The target is Extensin-like C-terminal domain-containing protein.

Target sequence: MKPWLCAAGVELRDAVTTWYPDRRTTSDGWLGDARHAARKSDHNPDSTGCVRAIDIDSRLDSSEGLSVYLADQIRICAKTDKRISYVIHNGMIASRILNFKWRKYSGFNKHTKHIHVSFTKAGDKDGRAFDIPLLGGKI

Starting nanobody, numbered sequentially along the chain: EVQLVESGGGLVQAGESLRLSCAASGSTFNIKAMGWYRQPPGKQREGVAAIMNNGITLYAESVKGRFAISKANAKNTVYLQMNSLRPEDTAVYYCKVEQGVRSYWGQGTQVTVSS

Predicted structure:
Amino acid sequence: MKPWLCAAGVELRDAVTTWYPDRRTTSDGWLGDARHAARKSDHNPDSTGCVRAIDIDSRLDSSEGLSVYLADQIRICAKTDKRISYVIHNGMIASRILNFKWRKYSGFNKHTKHIHVSFTKAGDKDGRAFDIPLLGGKI
Amino acid sequence: EVQLVESGGGLVQAGESLRLSCAASGSTFNIKAMGWYRQPPGKQREGVAAIMNNGITLYAESVKGRFAISKANAKNTVYLQMNSLRPEDTAVYYCKVEQGVRSYWGQGTQVTVSS
Repeated sequence: MKPWLCAAGVELRDAVTTWYPDRRTTSDGWLGDARHAARKSDHNPDSTGCVRAIDIDSRLDSSEGLSVYLADQIRICAKTDKRISYVIHNGMIASRILNFKWRKYSGFNKHTKHIHVSFTKAGDKDGRAFDIPLLGGKI
Repeated sequence: EVQLVESGGGLVQAGESLRLSCAASGSTFNIKAMGWYRQPPGKQREGVAAIMNNGITLYAESVKGRFAISKANAKNTVYLQMNSLRPEDTAVYYCKVEQGVRSYWGQGTQVTVSS
């Protein structure tokens, strides 16, 4: 089995890099490590090798704090884009199951150094651009 | 297709506890999340709590610390333990399941909390 990132994850990560080409990437990720393999995580491949999560480093440019706006725009996009399952950033989570309202995230990792985005199966082979203003989408 | 059966609703006094159950049956593999909404009288349906396949739990602020969500994976069943119930918790409680891009809803169970 050879792991592969879902098309929606590839598109979102590439769009962030296109609009912020000098961003930090040290906290970027997609494929889970051995720790992730022992538990359920969208960073782990499914039986076909599909990985349905990315981490986007929170430092997009020198202005700091821009990641909070990006995470919120991803959340808003997800209300009409079925490819997004949930978003975690700065101790908060917005998920499809609870209609993408921001709620306190109960996990130990507060996700301050990156934005975690998980995708649905609808994003496996659907790499259409996301309608996200900071990534060139409509206002 | 996924079928959902809720149980455990009823009439209780303020300060008491109630435990709701929602059992999923049918084509239940790859369920990603299970949760509860409620519709208070004359109000819109609102999210209450959810648990994801990876163990993440979510709560509405109004129930945090009083309600606890859990699941029994072998039974495809989600539970909502509702402690310290208040009259404002009175609502029809609906189970919701996310499987891929599809959502499934239960028929609802009435919870009534008298003062």

All structures and binding changes here come from computational prediction, not laboratory measurement.

## Round 1: position 100

Introduce G to D at position 100, in the binder's CDR3, and what you get is a predicted improvement in binding. Glycine makes no steady contact, whereas aspartate rests against target T120 and K121 and hydrogen-bonds to the K121 backbone. Binder V101 also reaches target T120, although binder I56 loses target Y86. The new hydrogen bond plausibly anchors the loop, and D100 is kept.

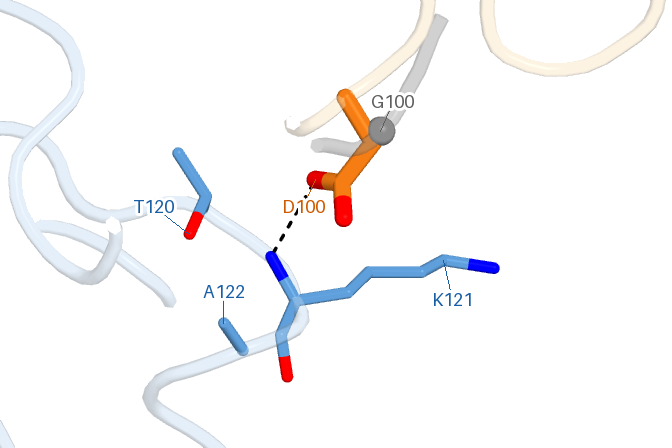
G to D at position 100 near target T120 and K121, with old side chains gray, new ones orange and target residues blue. In every panel, a dashed line is a polar contact in that particular model; some don't hold up in repeat predictions, and the text doesn't count them.

## Round 2: positions 32, 53 and 98

If K to R at position 32 (CDR1), N to D at 53 (CDR2) and E to Q at 98 (CDR3) were made, binding would be expected to improve. Arginine preserves lysine's salt bridge with target D42. Aspartate settles against the positively charged target K40, which asparagine only grazed. Glutamine stays beside target R96 and trades side-on contact with target I97 for a hydrogen bond to its backbone. All three mutations carry forward, with their individual contributions unresolved.

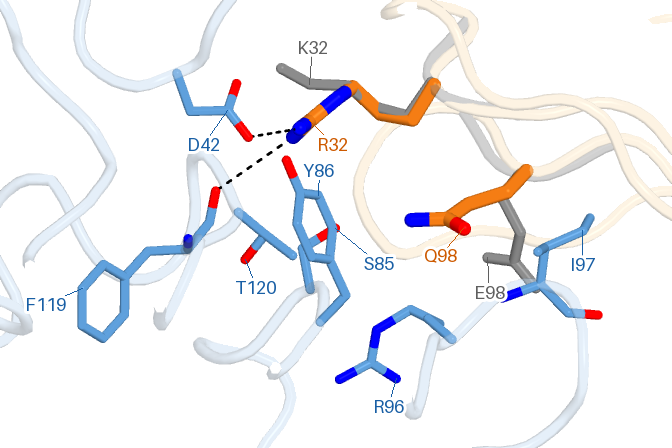
K to R at position 32 and E to Q at 98, with target D42, R96 and I97.

## Round 3: positions 50, 53, 58 and 101

What is modeled here is A to F at position 50, D to Q at 53, L to V at 58 and V to W at 101, and the set appears to impair binding severely. No reliable complex emerges, so we reason from the old contacts. Binder A50 fits against target I97 and L98, and binder V101 against target K82 and T120. Large rings may crowd either spot. The best design so far stands.

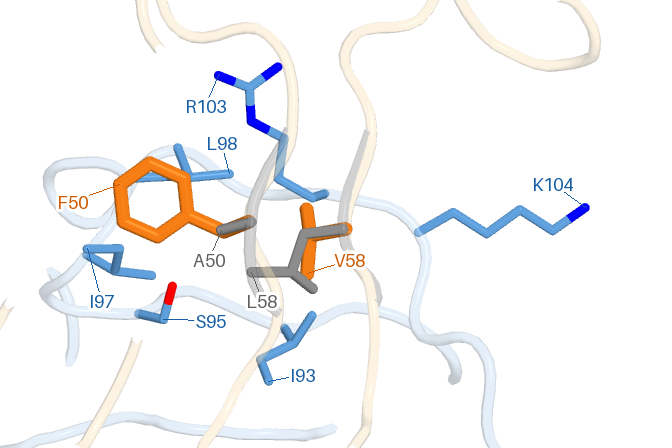
A to F at position 50 and L to V at 58, overlaid on the earlier pose near target I93, I97 and L98.

## Round 4: positions 30, 52, 100 and 101

From what the model says, combining N to Q at position 30, M to N at 52, D to Q at 100 and V to Q at 101 likely diminishes binding greatly. The binder cannot be placed with confidence. Its M52 lay against target Y86 and S95, and its D100 bonded to the target K121 backbone. Disturbing either could be costly, and the set is dropped.

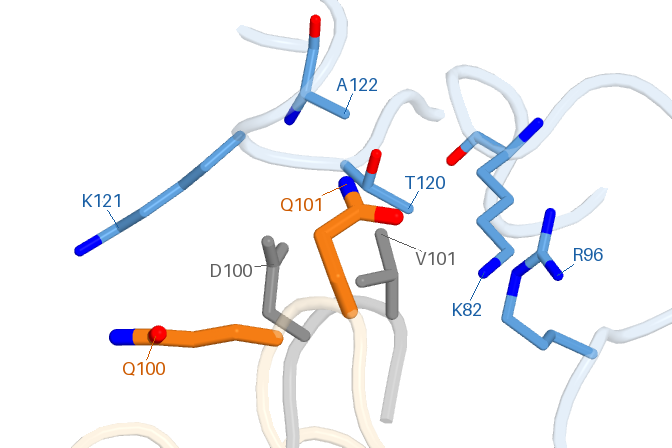
D to Q at position 100 and V to Q at 101, overlaid on the earlier pose near target K82, T120 and K121.

## Round 5: position 100

Introduce D to Y at position 100 and you get a steep predicted decline in binding, with no dependable structure. This time the cause is isolated. A bulky, neutral ring presumably cannot reproduce aspartate's fit against the target K121 backbone. D100 stays.

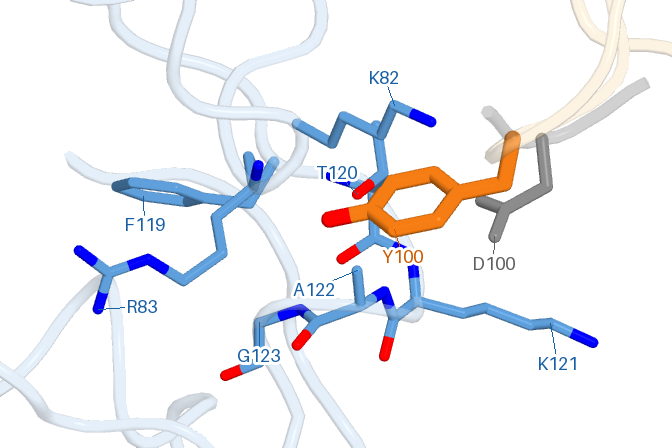
D to Y at position 100, overlaid on the earlier pose near target T120, K121 and A122.

## Round 6: positions 52, 58, 101 and 102

If M to L at position 52, L to M at 58, V to T at 101 and R to L at 102 were made, predicted binding would probably improve. In CDR2, leucine keeps target Y86 but gives up S95, while the longer, flexible methionine retains target I93 and L98 and adds R103. In CDR3, threonine holds valine's contacts with target K82 and T120, and position 102 has no steady partner either way.

Binder T57 also gains backbone hydrogen bonds with target S106, which may outweigh binder D53 now lying near the like-charged target D42. No single mutation can be credited, and all four enter the best design so far.

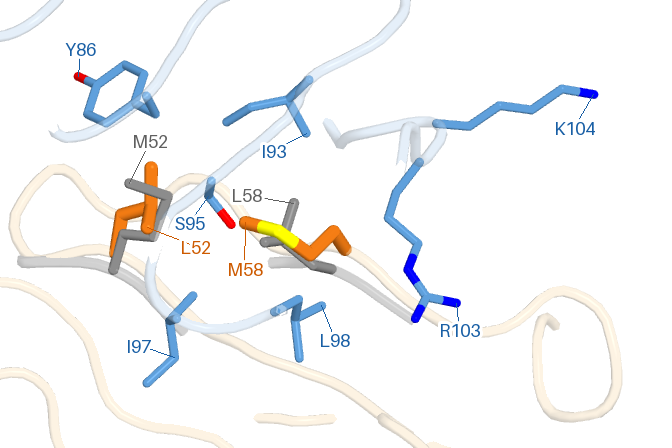
M to L at position 52 and L to M at 58, with target Y86, I93, L98 and R103.

## Round 7: positions 35, 57, 58 and 96

Here we model G to Y at position 35, T to S at 57, M to Q at 58 and K to V at 96, and binding appears to suffer badly. The binding arrangement becomes uncertain. Valine cannot supply the side-chain hydrogen bonding that binder K96 offered around target I97 and N99, and glutamine is a more polar partner for target I93 and L98. Tyrosine may also crowd target I97. None is kept.

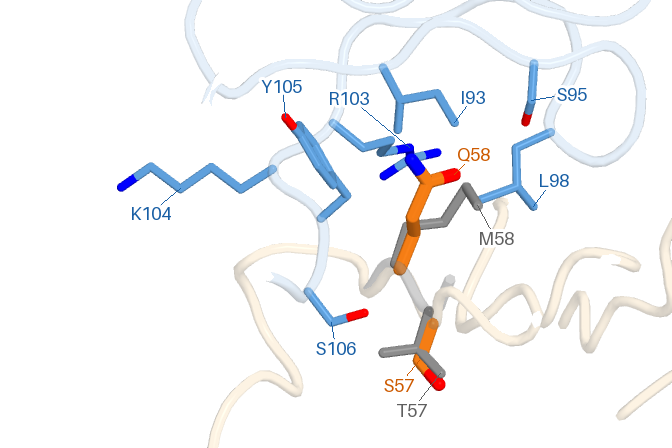
T to S at position 57 and M to Q at 58, overlaid on the earlier pose near target I93, L98 and S106.

## Round 8: positions 52, 57, 98 and 100

According to the model, L to K at position 52, T to M at 57, Q to M at 98 and D to Y at 100 likely weaken binding sharply. No trustworthy complex results. Y100 was already damaging alone, so we learn little about the rest, though methionine lacks the amide of binder Q98, which bonded to target S85 and the I97 backbone. The set is discarded.

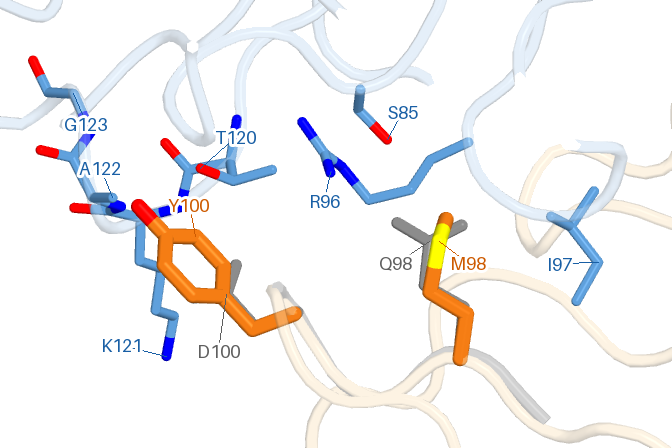
Q to M at position 98 and D to Y at 100, overlaid on the earlier pose near target S85, I97 and K121.

## Round 9: position 100

Introduce D to S at position 100 and the prediction is a large drop in binding. Serine only brushes target R96, T120 and K121, and the hydrogen bond to K121 disappears. Binder N30 also loses target K121, and binder T57 loses its backbone pairing with target S106. Since small serine and large tyrosine both fare poorly, aspartate's particular reach and carboxylate seem to matter. D100 remains.

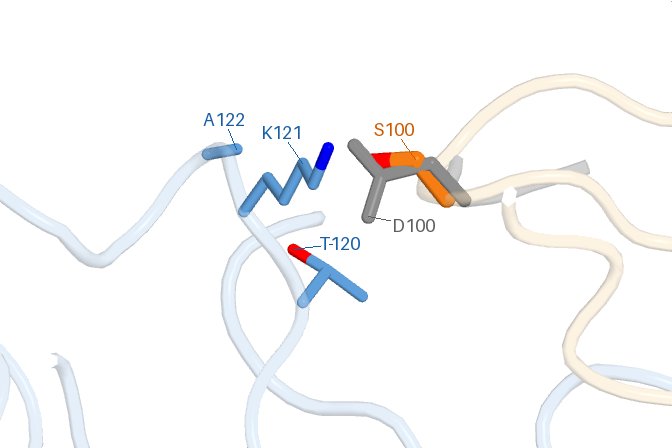
D to S at position 100, with target T120, K121 and A122.

## Round 10: position 34

If M to Y at position 34 were made, predicted binding would be essentially untouched. Both CDR1 side chains only skim target I97, which probably explains the indifference. M34 is retained.

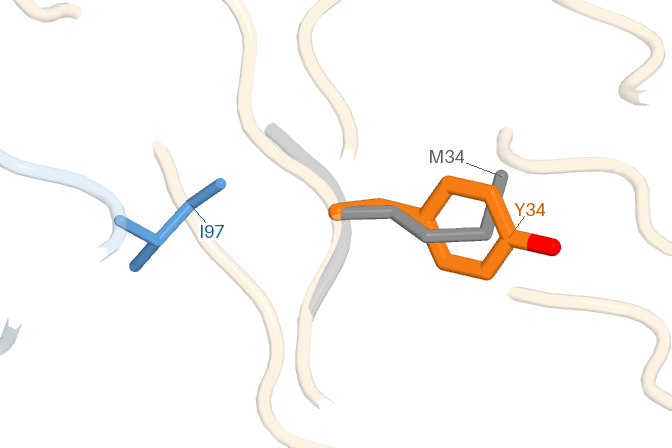
M to Y at position 34, with target I97.

## Round 11: positions 53, 54 and 100

What is modeled in this case is D to Q at position 53, N to E at 54 and D to Y at 100, and they appear to impair binding heavily. No credible structure is available. Binder D53 and N54 both met target K40, with N54 also hydrogen-bonding to target Y86, but Y100 alone could account for the result. Nothing carries forward.

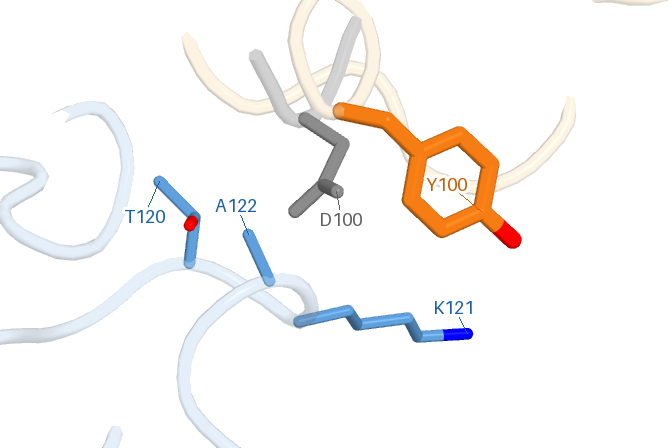
D to Y at position 100, overlaid on the earlier pose beside target T120, K121 and A122.

## Round 12: positions 56, 58, 97 and 98

From what the model says, I to L at position 56, M to P at 58, V to N at 97 and Q to E at 98 likely diminish binding. The first three keep their predecessors' contacts, but glutamate loses the hydrogen bond to target S85. Binder R32 releases the target F119 backbone and binder N54 leaves target K40, while binder N30 swaps packing for a hydrogen bond with target K121. These scattered losses may add up, and the set is not adopted.

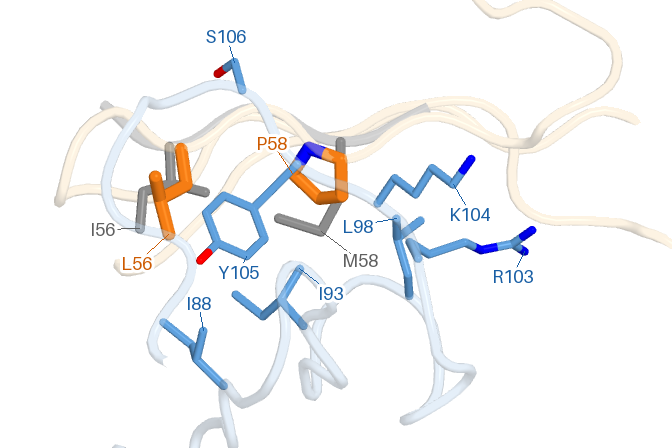
I to L at position 56 and M to P at 58, with target I93, L98, R103 and Y105.

## Round 13: position 33

Introduce A to K at position 33 and predicted binding falls sharply, leaving no convincing complex. This CDR1 alanine sits directly against target I97. A long, charged side chain probably suits that close hydrophobic contact poorly. A33 stays.

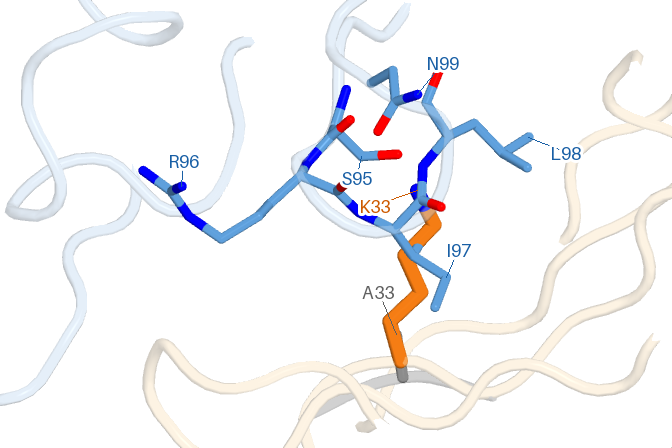
A to K at position 33, overlaid on the earlier pose near target R96, I97 and L98.

## Round 14: positions 53, 54 and 56

If D to S at position 53, N to G at 54 and I to N at 56 were made, binding would be expected to suffer greatly. The model cannot settle on a placement. Together the mutations shorten the side chains facing target K40 and Y86 and remove a hydrophobic partner of target Y105, plausibly loosening CDR2. They are set aside.

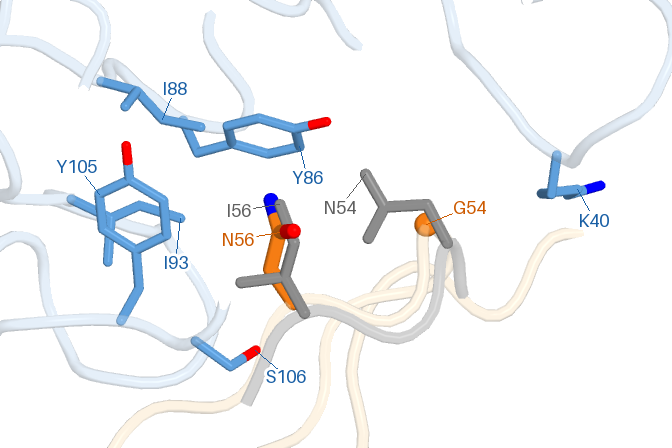
N to G at position 54 and I to N at 56, overlaid on the earlier pose near target K40, Y86 and Y105.

## Round 15: position 50

Modeling A to G at position 50 appears to leave binding about the same. Alanine touches target I97 and L98, whereas glycine only grazes L98, so the methyl group seems to contribute little. A50 is retained.

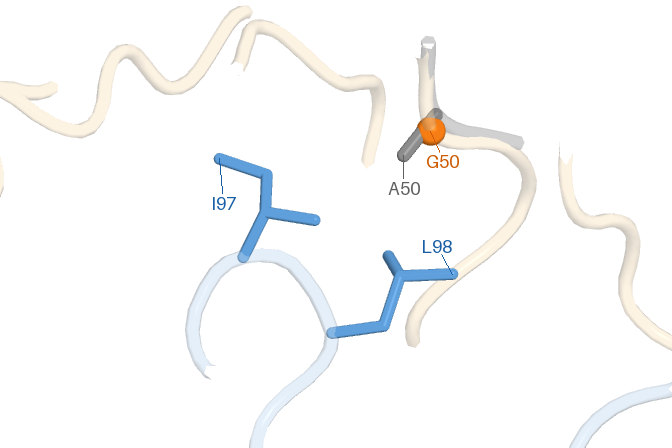
A to G at position 50, with target I97 and L98.

## Round 16: position 32

The model suggests that R to P at position 32 likely diminishes binding. Proline makes no steady contact, forfeiting the salt bridge with target D42 and the hydrogen bond to the target F119 backbone. New contacts from binder M58 and Q98 apparently cannot offset this and further losses at binder N30, T57 and K96. R32 stays.

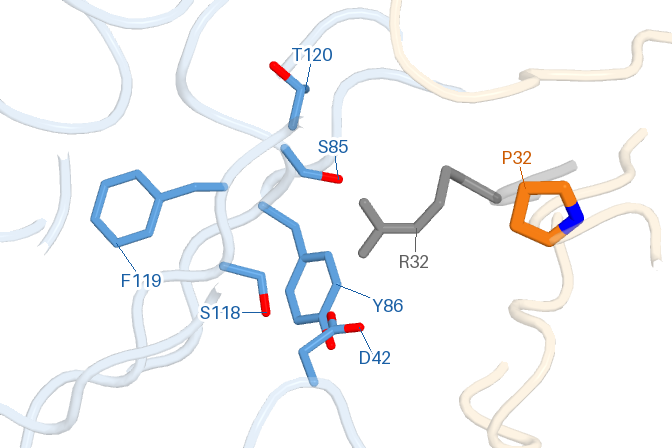
R to P at position 32, with target D42 and F119.

## What the predictions favor

The best design overall comes from round 6 and carries the mutations of rounds 1, 2 and 6. It is predicted to bind far better than the starting nanobody, with a confidently modeled interface.

Final sequence: EVQLVESGGGLVQAGESLRLSCAASGSTFNIRAMGWYRQPPGKQREGVAAILDNGITMYAESVKGRFAISKANAKNTVYLQMNSLRPEDTAVYYCKVQQDTLSYWGQGTQVTVSS

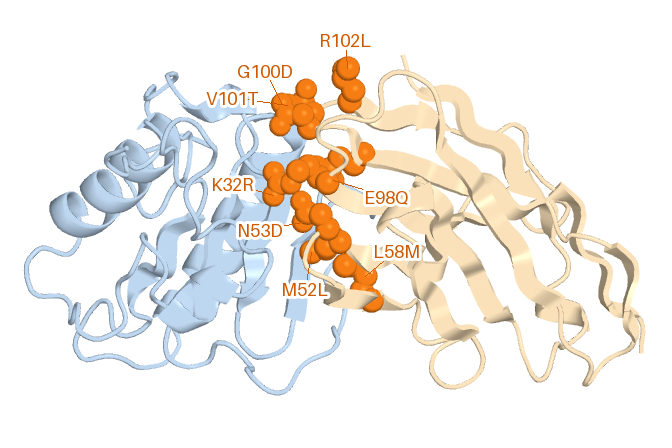
The final complex, with the target pale blue, the binder pale orange and side chains that differ from the start as orange spheres.

Single mutations give the firmest guidance. The predictions favor aspartate at binder position 100 against target K121, a small residue such as alanine at 33 against target I97, and a positive side chain such as arginine at 32 for target D42.

The remaining preferences rest on modeled contacts and grouped mutations. Around target I97 and L98, binder Y37, K96 and Q98 hydrogen-bond to the I97 backbone. Hydrophobic binder L52, I56 and M58 cover target Y86, Y105 and I93, respectively, while polar binder D53, N54 and T57 engage target K40, Y86 and S106.

The predictions disfavor tyrosine or serine at binder position 100, lysine at 33 and proline at 32, and they caution against stripping several CDR2 contacts at once. Tyrosine at 34 and glycine at 50 are tolerated, with no predicted gain.